# Reading a strand edge and a greasy helical face

This site on the target, the cell division protein ZapA from Kallipyga, poses two chemical problems at once. One part is a strand, Tyr32 to Ser36, whose backbone is open to pairing with a strand from a partner. The other is a helical surface rich in Met, Val, Leu and Phe, with threonines scattered among them. A binder has to satisfy backbone polarity on one side and cover greasy side chains on the other.

The starting binder, an 82-residue minibinder, approaches with two helices joined by a segment containing a short strand. No laboratory measurements stand behind this document: every structure and every effect is computed.

Target sequence: MSVLSSGGEEEAMSGQDREVNRMQVTINGDRYVLKSKKNKEEMERVTDYVNRKIGEINRSDLRFNKTMQTTLAMMNMTDDLFLAQDELKETEEEKAGLEEEVRALQVENKELKERIHRQEEASIDREEDLKALRENLKASEDKILLLSKQFQEYQRTHR

Starting binder sequence: SDDAEELAARLLKAFFQLVIPGFESLEVIRDGDDDDGDDGDDGDVVELPFSDDDPEALEQYRRLLAEAREELERELRRERRR

Backbone model:
Amino acid sequence: MSVLSSGGEEEAMSGQDREVNRMQVTINGDRYVLKSKKNKEEMERVTDYVNRKIGEINRSDLRFNKTMQTTLAMMNMTDDLFLAQDELKETEEEKAGLEEEVRALQVENKELKERIHRQEEASIDREEDLKALRENLKASEDKILLLSKQFQEYQRTHR
Amino acid sequence: SDDAEELAARLLKAFFQLVIPGFESLEVIRDGDDDDGDDGDDGDVVELPFSDDDPEALEQYRRLLAEAREELERELRRERRR
């Protein structure tokens, strides 16, 4: 029960938590008043489960008296409880493992995105360097052309 | 017998306490025992000593279960006697 912590979600609740619910139930032929802070649907579900387990014993062995039927049914329900607790523990361990894997993948994803970003920045820098080199080359070509024209003019005038 | 009936009733109550969050009481309704509302009302609800979060509740339940198992074995021996 505590391992099955139905309170982890608490989604079914708005405004009925503070009151104690009362319900008359029948368990193996005896009438009881059940009081609990749980809603009546849950109280019925547990009661139905208990009566089903007792009924299974009653149908399988007609020599048990009412007290022995209840006791044996409780032993079977206890086995179910412990089995469910073990399964819950295994599921919680699997969940924790998966959550760790998700965290590790998230870190790797972030690192890969940062690496891509740095590569993009480096590419932009290379493009800027190429642009600057092309501009310098153009300027040098223009200067060479200008000097060429100046030299030709010098030769003509002198001679 | 009487011991077995009492043990079964205690075991049932302890089981409900263990599996129903917020459980407060489970009281038997008997012919001729139900109140006309005369005396001893408020204080007759017996609270079990454990709750949802109490690790001692599970241990107490296990002790009751062991007692119930011993009683069941005695009853089975009685039925197998010649």

## Helix 2 and the binder's strand

In the starting design, the first parent, binder Glu5 on helix 1 touches the target's Thr67, and binder Tyr61 on helix 2 contacts and hydrogen-bonds to the target's Thr78. Does combining Glu5→Asn with Tyr61→Ser confer improved recognition of the target?

No, recognition is predicted to worsen, and the parent stays. The variant has no confidently modelled placement, so there are no new contacts to compare. Serine is much smaller than tyrosine and may leave Thr78 and its surroundings less covered, but the two substitutions are not separated.

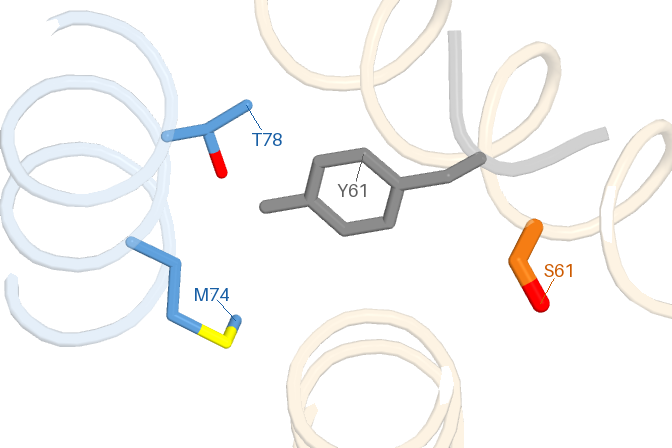
Close-up of Tyr61→Ser, with the old side chain in gray, the new one in orange and the target's Met74 and Thr78 in blue. The close-ups each come from a single predicted structure, whose polar contacts are dashed; a bond that most other predictions lack is treated as absent in the text.

Binder Leu26 sits on the strand, against the target's Ile27, Tyr32 and Leu34. Does the Leu26→Arg variant still hold onto the target as well as before?

No, it is predicted to hold on less well, and the parent is kept. The model finds no dependable pose for it. A likely reason is that arginine brings a positive charge to a spot lined by greasy side chains.

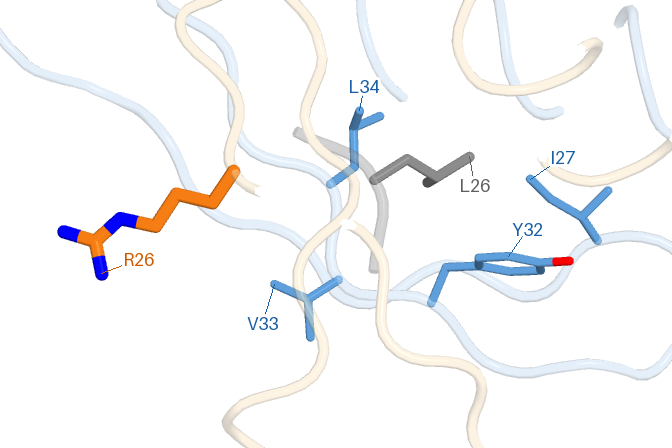
Close-up of Leu26→Arg, laid onto the earlier design's pose, with the target's Ile27, Tyr32, Val33 and Leu34.

Binder Leu72, on helix 2, lies against the target's Met68, Leu72 and Met75. Is binding better after Leu72→Phe, or not?

Better, by prediction, and this variant becomes the parent. Phe72 keeps all three contacts and adds the target's Phe64 and Thr71, while binder Glu5 loses Thr67 and binder Leu76 loses Phe64. The larger aromatic ring probably covers more of this greasy patch.

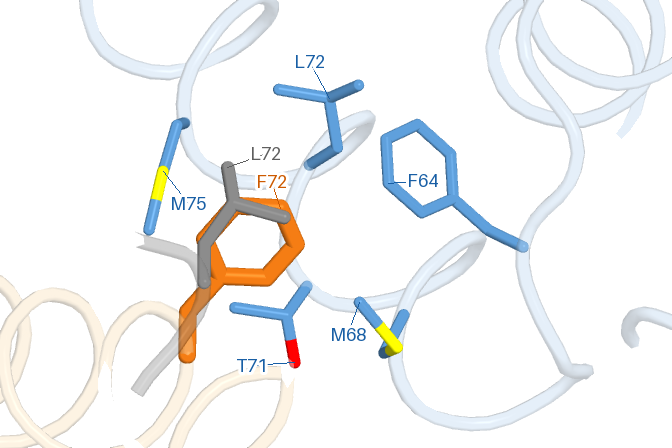
Close-up of Leu72→Phe, with the target's Phe64, Met68, Thr71, Leu72 and Met75.

## The buried face of helix 1 and its neighbors

Binder Phe15 on helix 1 rests on the target's Val50, Met74 and Met77. Does Phe15→Arg confer improved recognition of the target?

No, recognition is predicted to worsen by a large margin, so the parent is unchanged. No confident pose emerges here either. Charge placed among valine and methionine side chains is the likely problem.

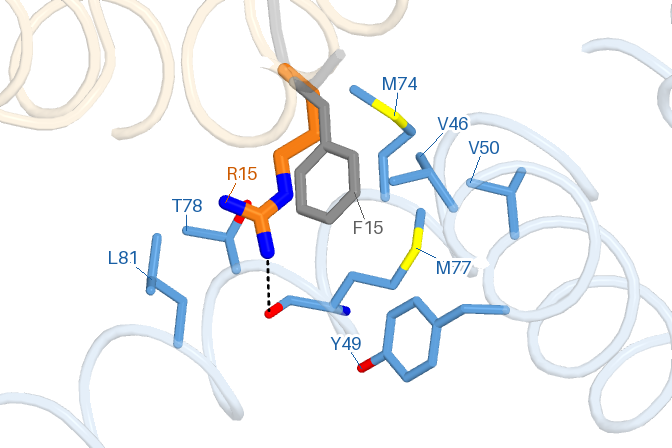
Close-up of Phe15→Arg, with the target's Val46, Tyr49, Val50, Met74, Met77, Thr78 and Leu81.

Next come four substitutions together: Leu11→Tyr, Leu26→Ile, Val28→Asn and Glu75→Tyr. In the parent, binder Leu11 meets the target's Met74, Leu26 meets Tyr32 and Leu34, Val28 meets Tyr32, and Glu75 meets Met68. Does the variant still hold onto the target as well as before?

No, it is predicted to hold on far less well, and the parent stays. With no reliable pose, its contacts cannot be read. Polar asparagine may suit Tyr32 less than valine does, but nothing here shows which substitution does the damage.

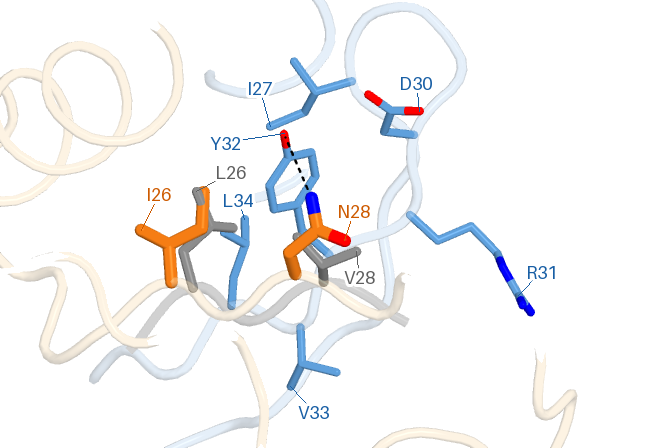
Close-up of Leu26→Ile and Val28→Asn, with the target's Ile27, Asp30, Arg31, Tyr32, Val33 and Leu34.

Binder Phe16 fills a space among the target's Ile27, Leu34, Val46 and Val50. Glu24 pairs its backbone with Lys35 and forms a salt bridge with Lys37; Ser25 also pairs with Lys35, and Arg62 lies on Phe82. Is binding better after Phe16→Trp, Glu24→Asp, Ser25→Leu and Arg62→Lys, or not?

Not; it is predicted to be much worse, and the parent is retained. The variant's placement is too uncertain to interpret. Tryptophan's bulk may not fit where phenylalanine did, though any of the four could be responsible.

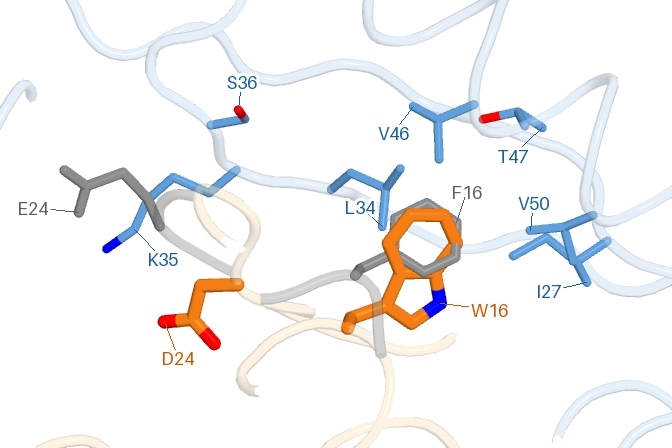
Close-up of Phe16→Trp and Glu24→Asp, with the target's Ile27, Leu34, Lys35, Ser36, Val46, Thr47 and Val50.

Binder Ser25 pairs backbone to backbone with the target's Lys35, while Ala68, on helix 2, makes only slight contact with Thr71 and Met75. Does Ser25→Ala with Ala68→Pro confer improved recognition?

No, recognition is predicted to worsen, and the parent remains. Ala25 keeps the backbone pairing and also touches Lys35's side chain, but Pro68 has no lasting contact and Tyr61 loses its hydrogen bond to Thr78. Proline tends to disrupt helices, which makes it a suspect, not a proven cause.

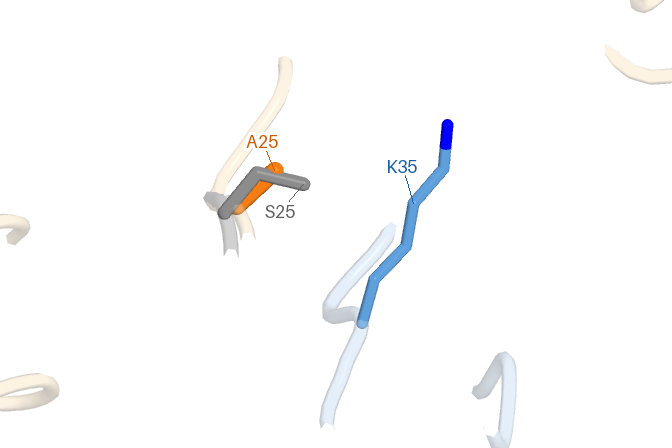
Close-up of Ser25→Ala, with the target's Lys35.

Binder Ala8 only brushes the target's Thr67 and Thr71, and Phe16 occupies the greasy space described above. Does the Ala8→Val, Phe16→Tyr variant still hold onto the target as well as before?

Yes, and by prediction even better, so it becomes the parent. Val8 now rests on Thr67 and Thr70. Tyr16 keeps Ile27, Leu34 and Val46, exchanges Val50 for Thr47, and hydrogen-bonds to Thr47. Tyrosine plausibly helps by staying aromatic while adding a polar group, but the credit is shared with Val8.

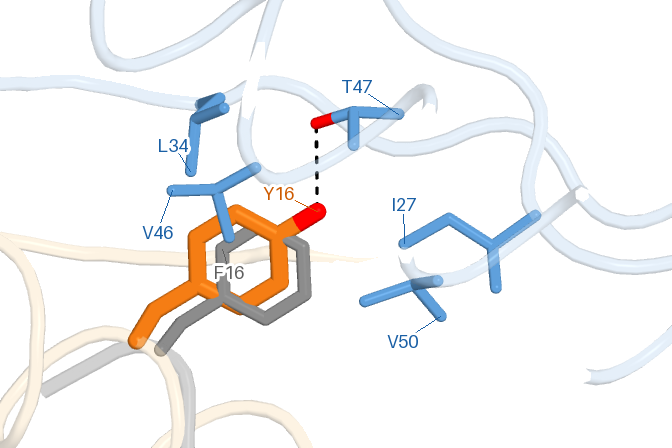
Close-up of Phe16→Tyr, with the target's Ile27, Leu34, Val46, Thr47 and Val50.

## The strand edge and the loop beyond it

Binder Glu27 pairs through its backbone with the target's Val33. Is binding better after Glu27→Arg, or not?

Not better; it is predicted to be unchanged, and the parent stays. Arg27 keeps the same pairing, and binder Ile20 gains a contact with Glu42. The side chain seems to matter little because the backbone does the work.

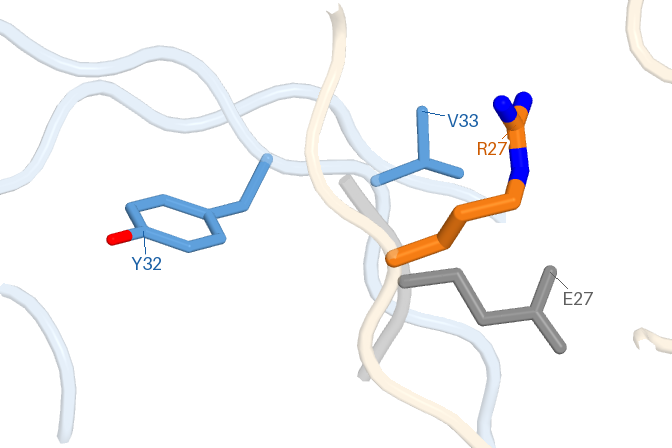
Close-up of Glu27→Arg, with the target's Tyr32 and Val33.

Binder Glu24 pairs with the target's Lys35 and forms a salt bridge with Lys37; binder Ala68 lightly touches Thr71. Does Glu24→Gln with Ala68→Glu confer improved recognition?

No, recognition is predicted to worsen, leaving the parent in place. Gln24 keeps its Lys35 contacts but, being neutral, loses the salt bridge. Glu68 merely grazes Met75. The whole pose also shifts, and Tyr61's hydrogen bond to Thr78 disappears, so the cause cannot be pinned on either substitution.

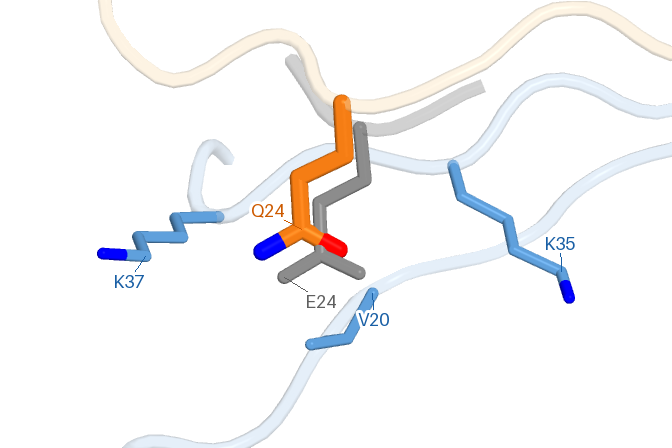
Close-up of Glu24→Gln, with the target's Val20, Lys35 and Lys37.

Binder Gly32 lies in the loop after the strand, just grazing the target's Arg31. Does the Gly32→Trp variant still hold onto the target as well as before?

Yes, just as well, according to the prediction, and the parent is kept. Trp32 finds no steady partner on the target, which fits the lack of effect.

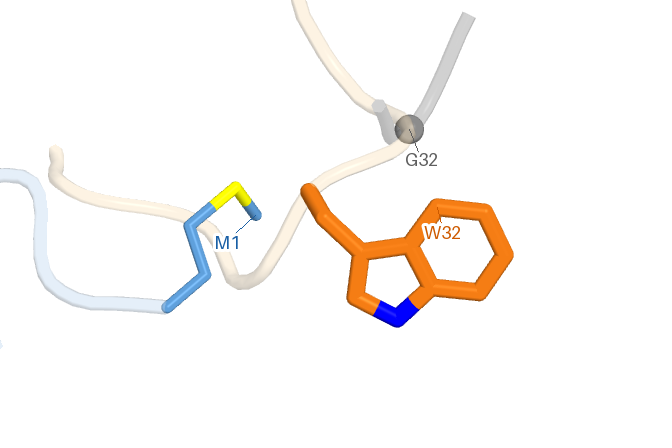
Close-up of Gly32→Trp, with the old binder laid onto the new pose and the target's Met1 drawn.

## The start of helix 1, the turn and the long loop

Binder Ala4, near the start of helix 1, touches the target's Thr67. Is binding better after Ala4→Leu, or not?

Not better; the prediction is unchanged, and so is the parent. Leu4 touches the same threonine. Elsewhere Val8 gains Thr71 while Leu12 loses Thr70, so the added bulk brings no clear advantage.

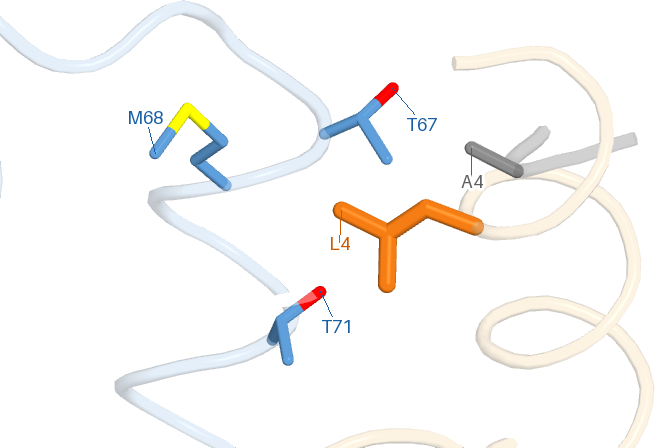
Close-up of Ala4→Leu, with the target's Thr67, Met68 and Thr71.

In the parent, binder Leu11 meets the target's Met74, Gly22 makes backbone hydrogen bonds to Ser36 and Lys37, Phe50 meets Leu81 and Gln85, and Arg62 meets Phe82. Does the combination Leu11→Ile, Gly22→Gln, Phe50→Tyr and Arg62→Lys confer improved recognition?

No, recognition is predicted to worsen greatly, and the parent stands. The model cannot settle on a pose. Gly22 sits in a tight turn region where a side chain may be unwelcome, yet the four substitutions remain entangled.

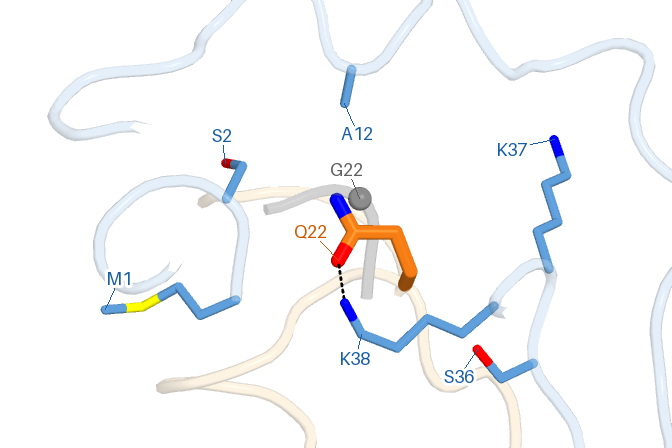
Close-up of Gly22→Gln, with the target's Met1, Ser2, Ala12, Ser36, Lys37 and Lys38.

Binder Ala4 touches Thr67, while Leu48, in the long loop, has no steady target contact. Does the Ala4→Ser, Leu48→Tyr variant still hold onto the target as well as before?

Yes, just as well, by prediction, and the parent does not change. Ser4 keeps Thr67, and Tyr48 only skims Lys37. Little contact changes hands, in keeping with the flat result.

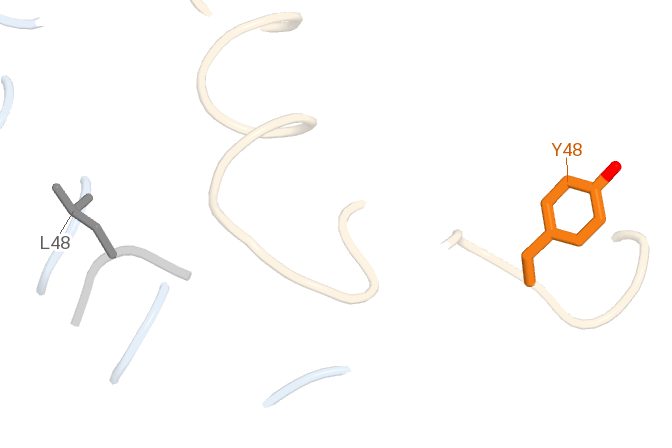
Close-up of Leu48→Tyr, with the old binder laid onto the new pose and no target residue close enough to be drawn.

## Both helices against the target's helical face

Binder Arg62, on helix 2, lies on the target's Phe82. Is binding better after Arg62→Leu, or not?

Better, the prediction says, and this variant becomes the parent. Leu62 still covers Phe82. Ile20 gains Asn39 and Glu42, and Phe23 gains Met43, while Glu24 loses its side-chain contact with Lys35. An uncharged, greasy side chain is probably the better match for a phenylalanine.

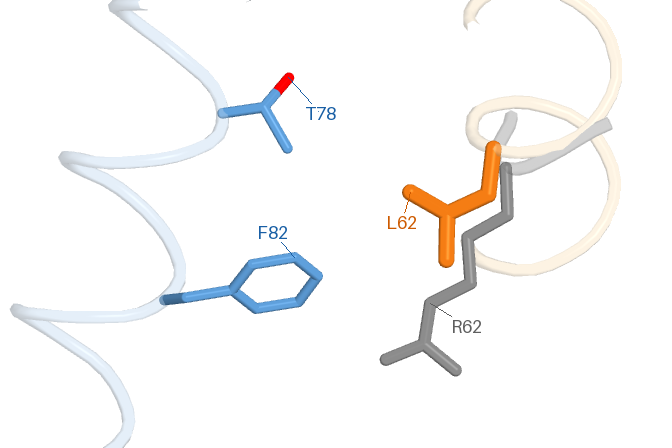
Close-up of Arg62→Leu, with the target's Thr78 and Phe82.

Binder Val8 rests on the target's Thr67 and Thr70. Does Val8→Ala confer improved recognition?

No, recognition is predicted to worsen, and the parent keeps its valine. Ala8 only lightly touches Thr67, Thr70 and Thr71, and Ile20 loses Asn39 and Glu42. The smaller side chain likely leaves the threonines less well covered. This variant tests position 8 alone.

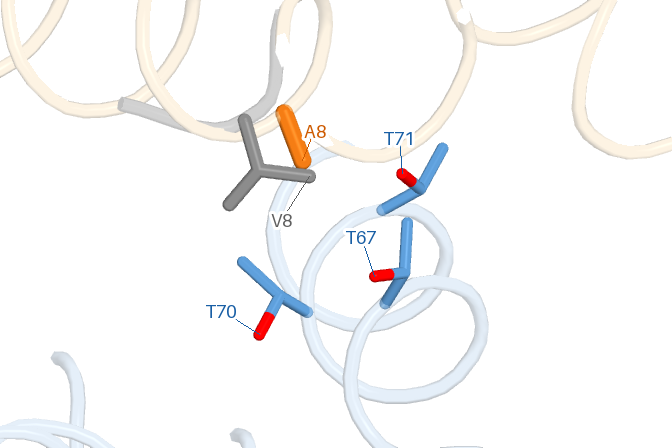
Close-up of Val8→Ala, with the target's Thr67, Thr70 and Thr71.

Binder Gln17 has no steady contact, while Glu27 pairs its backbone with Val33 and forms a salt bridge with Lys35. Does the Gln17→Arg, Glu27→Arg variant still hold onto the target as well as before?

Yes, just as well, as far as the prediction shows, and the parent stays. Arg27 keeps the backbone pairing but now places its positive charge near the target's Arg22 and Lys35. That should be unfavorable, so the contacts do not fully explain the unchanged result.

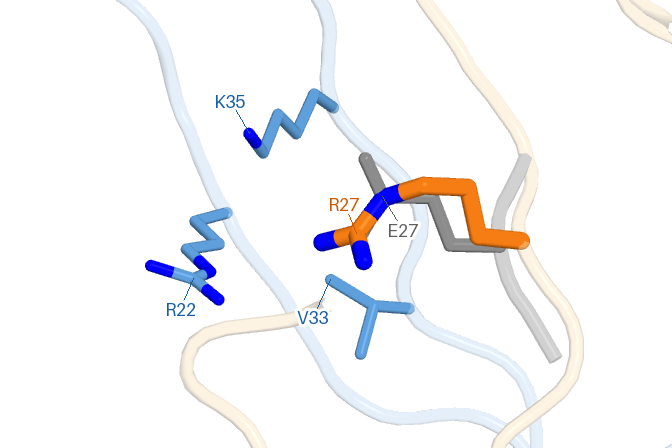
Close-up of Glu27→Arg, with the target's Arg22, Val33 and Lys35.

Binder Phe15 covers the target's Val46, Val50, Met74 and Met77; Arg69 touches Met75, Glu75 touches Met68, and Glu79 stays near Arg63. Is binding better after Phe15→Tyr, Arg69→Lys, Glu75→Gln and Glu79→Gln, or not?

Better, by prediction, and the variant becomes the parent. Tyr15 and Lys69 keep their predecessors' contacts. Gln75 keeps Met68 and adds hydrogen bonds to Asn65 and Thr67, while Gln79 now reaches Met68. Neutral glutamines may suit this mixed surface better than glutamates, but the gain belongs to the set.

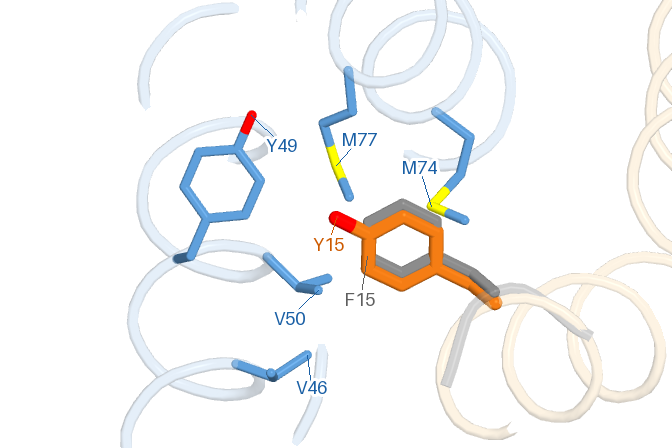
Close-up of Phe15→Tyr, with the target's Val46, Tyr49, Val50, Met74 and Met77.

## The complete design

That parent is the best design overall, and it is predicted to be far better than the starting one.

Final binder sequence: SDDAEELVARLLKAYYQLVIPGFESLEVIRDGDDDDGDDGDDGDVVELPFSDDDPEALEQYLRLLAEAKEEFERQLRRQRRR

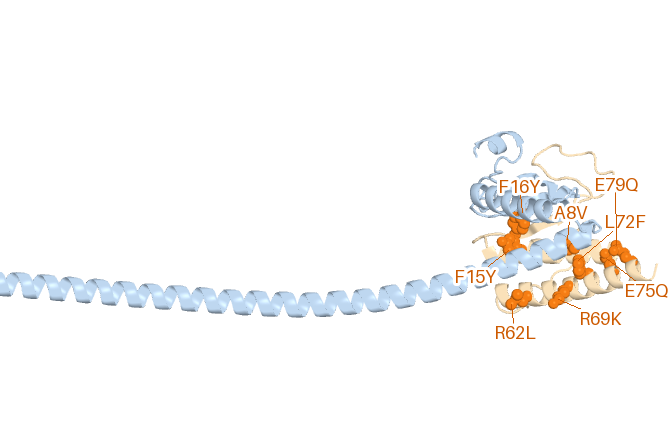
The whole final complex, with the target in pale blue, the binder in pale orange and the side chains that differ from the start as orange spheres.

## What this target wants from a binder

The predictions favor a binder that treats the two surfaces differently. Along the strand, backbone pairing from binder residues 24, 25 and 27 carries much of the contact. Position 27 accepts either Glu or Arg, whereas position 26 needs a greasy side chain and does not tolerate arginine. An acidic residue at 24 can reach the target's lysines, though its value is never tested alone.

On the helical face, positions 15 and 16 want aromatic side chains. Arginine at 15 is strongly disfavored; tyrosine appears at both positions in the best design, though always introduced alongside other substitutions. Position 72 favors phenylalanine over leucine, position 62 favors leucine over arginine, and position 8 favors valine over alanine. Glutamine at 75 offers hydrogen bonds next to Met68, but its separate contribution is unknown.

The main thing to avoid is charge pressed into greasy contacts. Proline or glutamate at 68, and changes at Leu11 or Gly22, appear only in losing combinations, so they call for caution, not a firm rule. Positions 4, 17, 32 and 48 seem to offer little either way in the substitutions tried.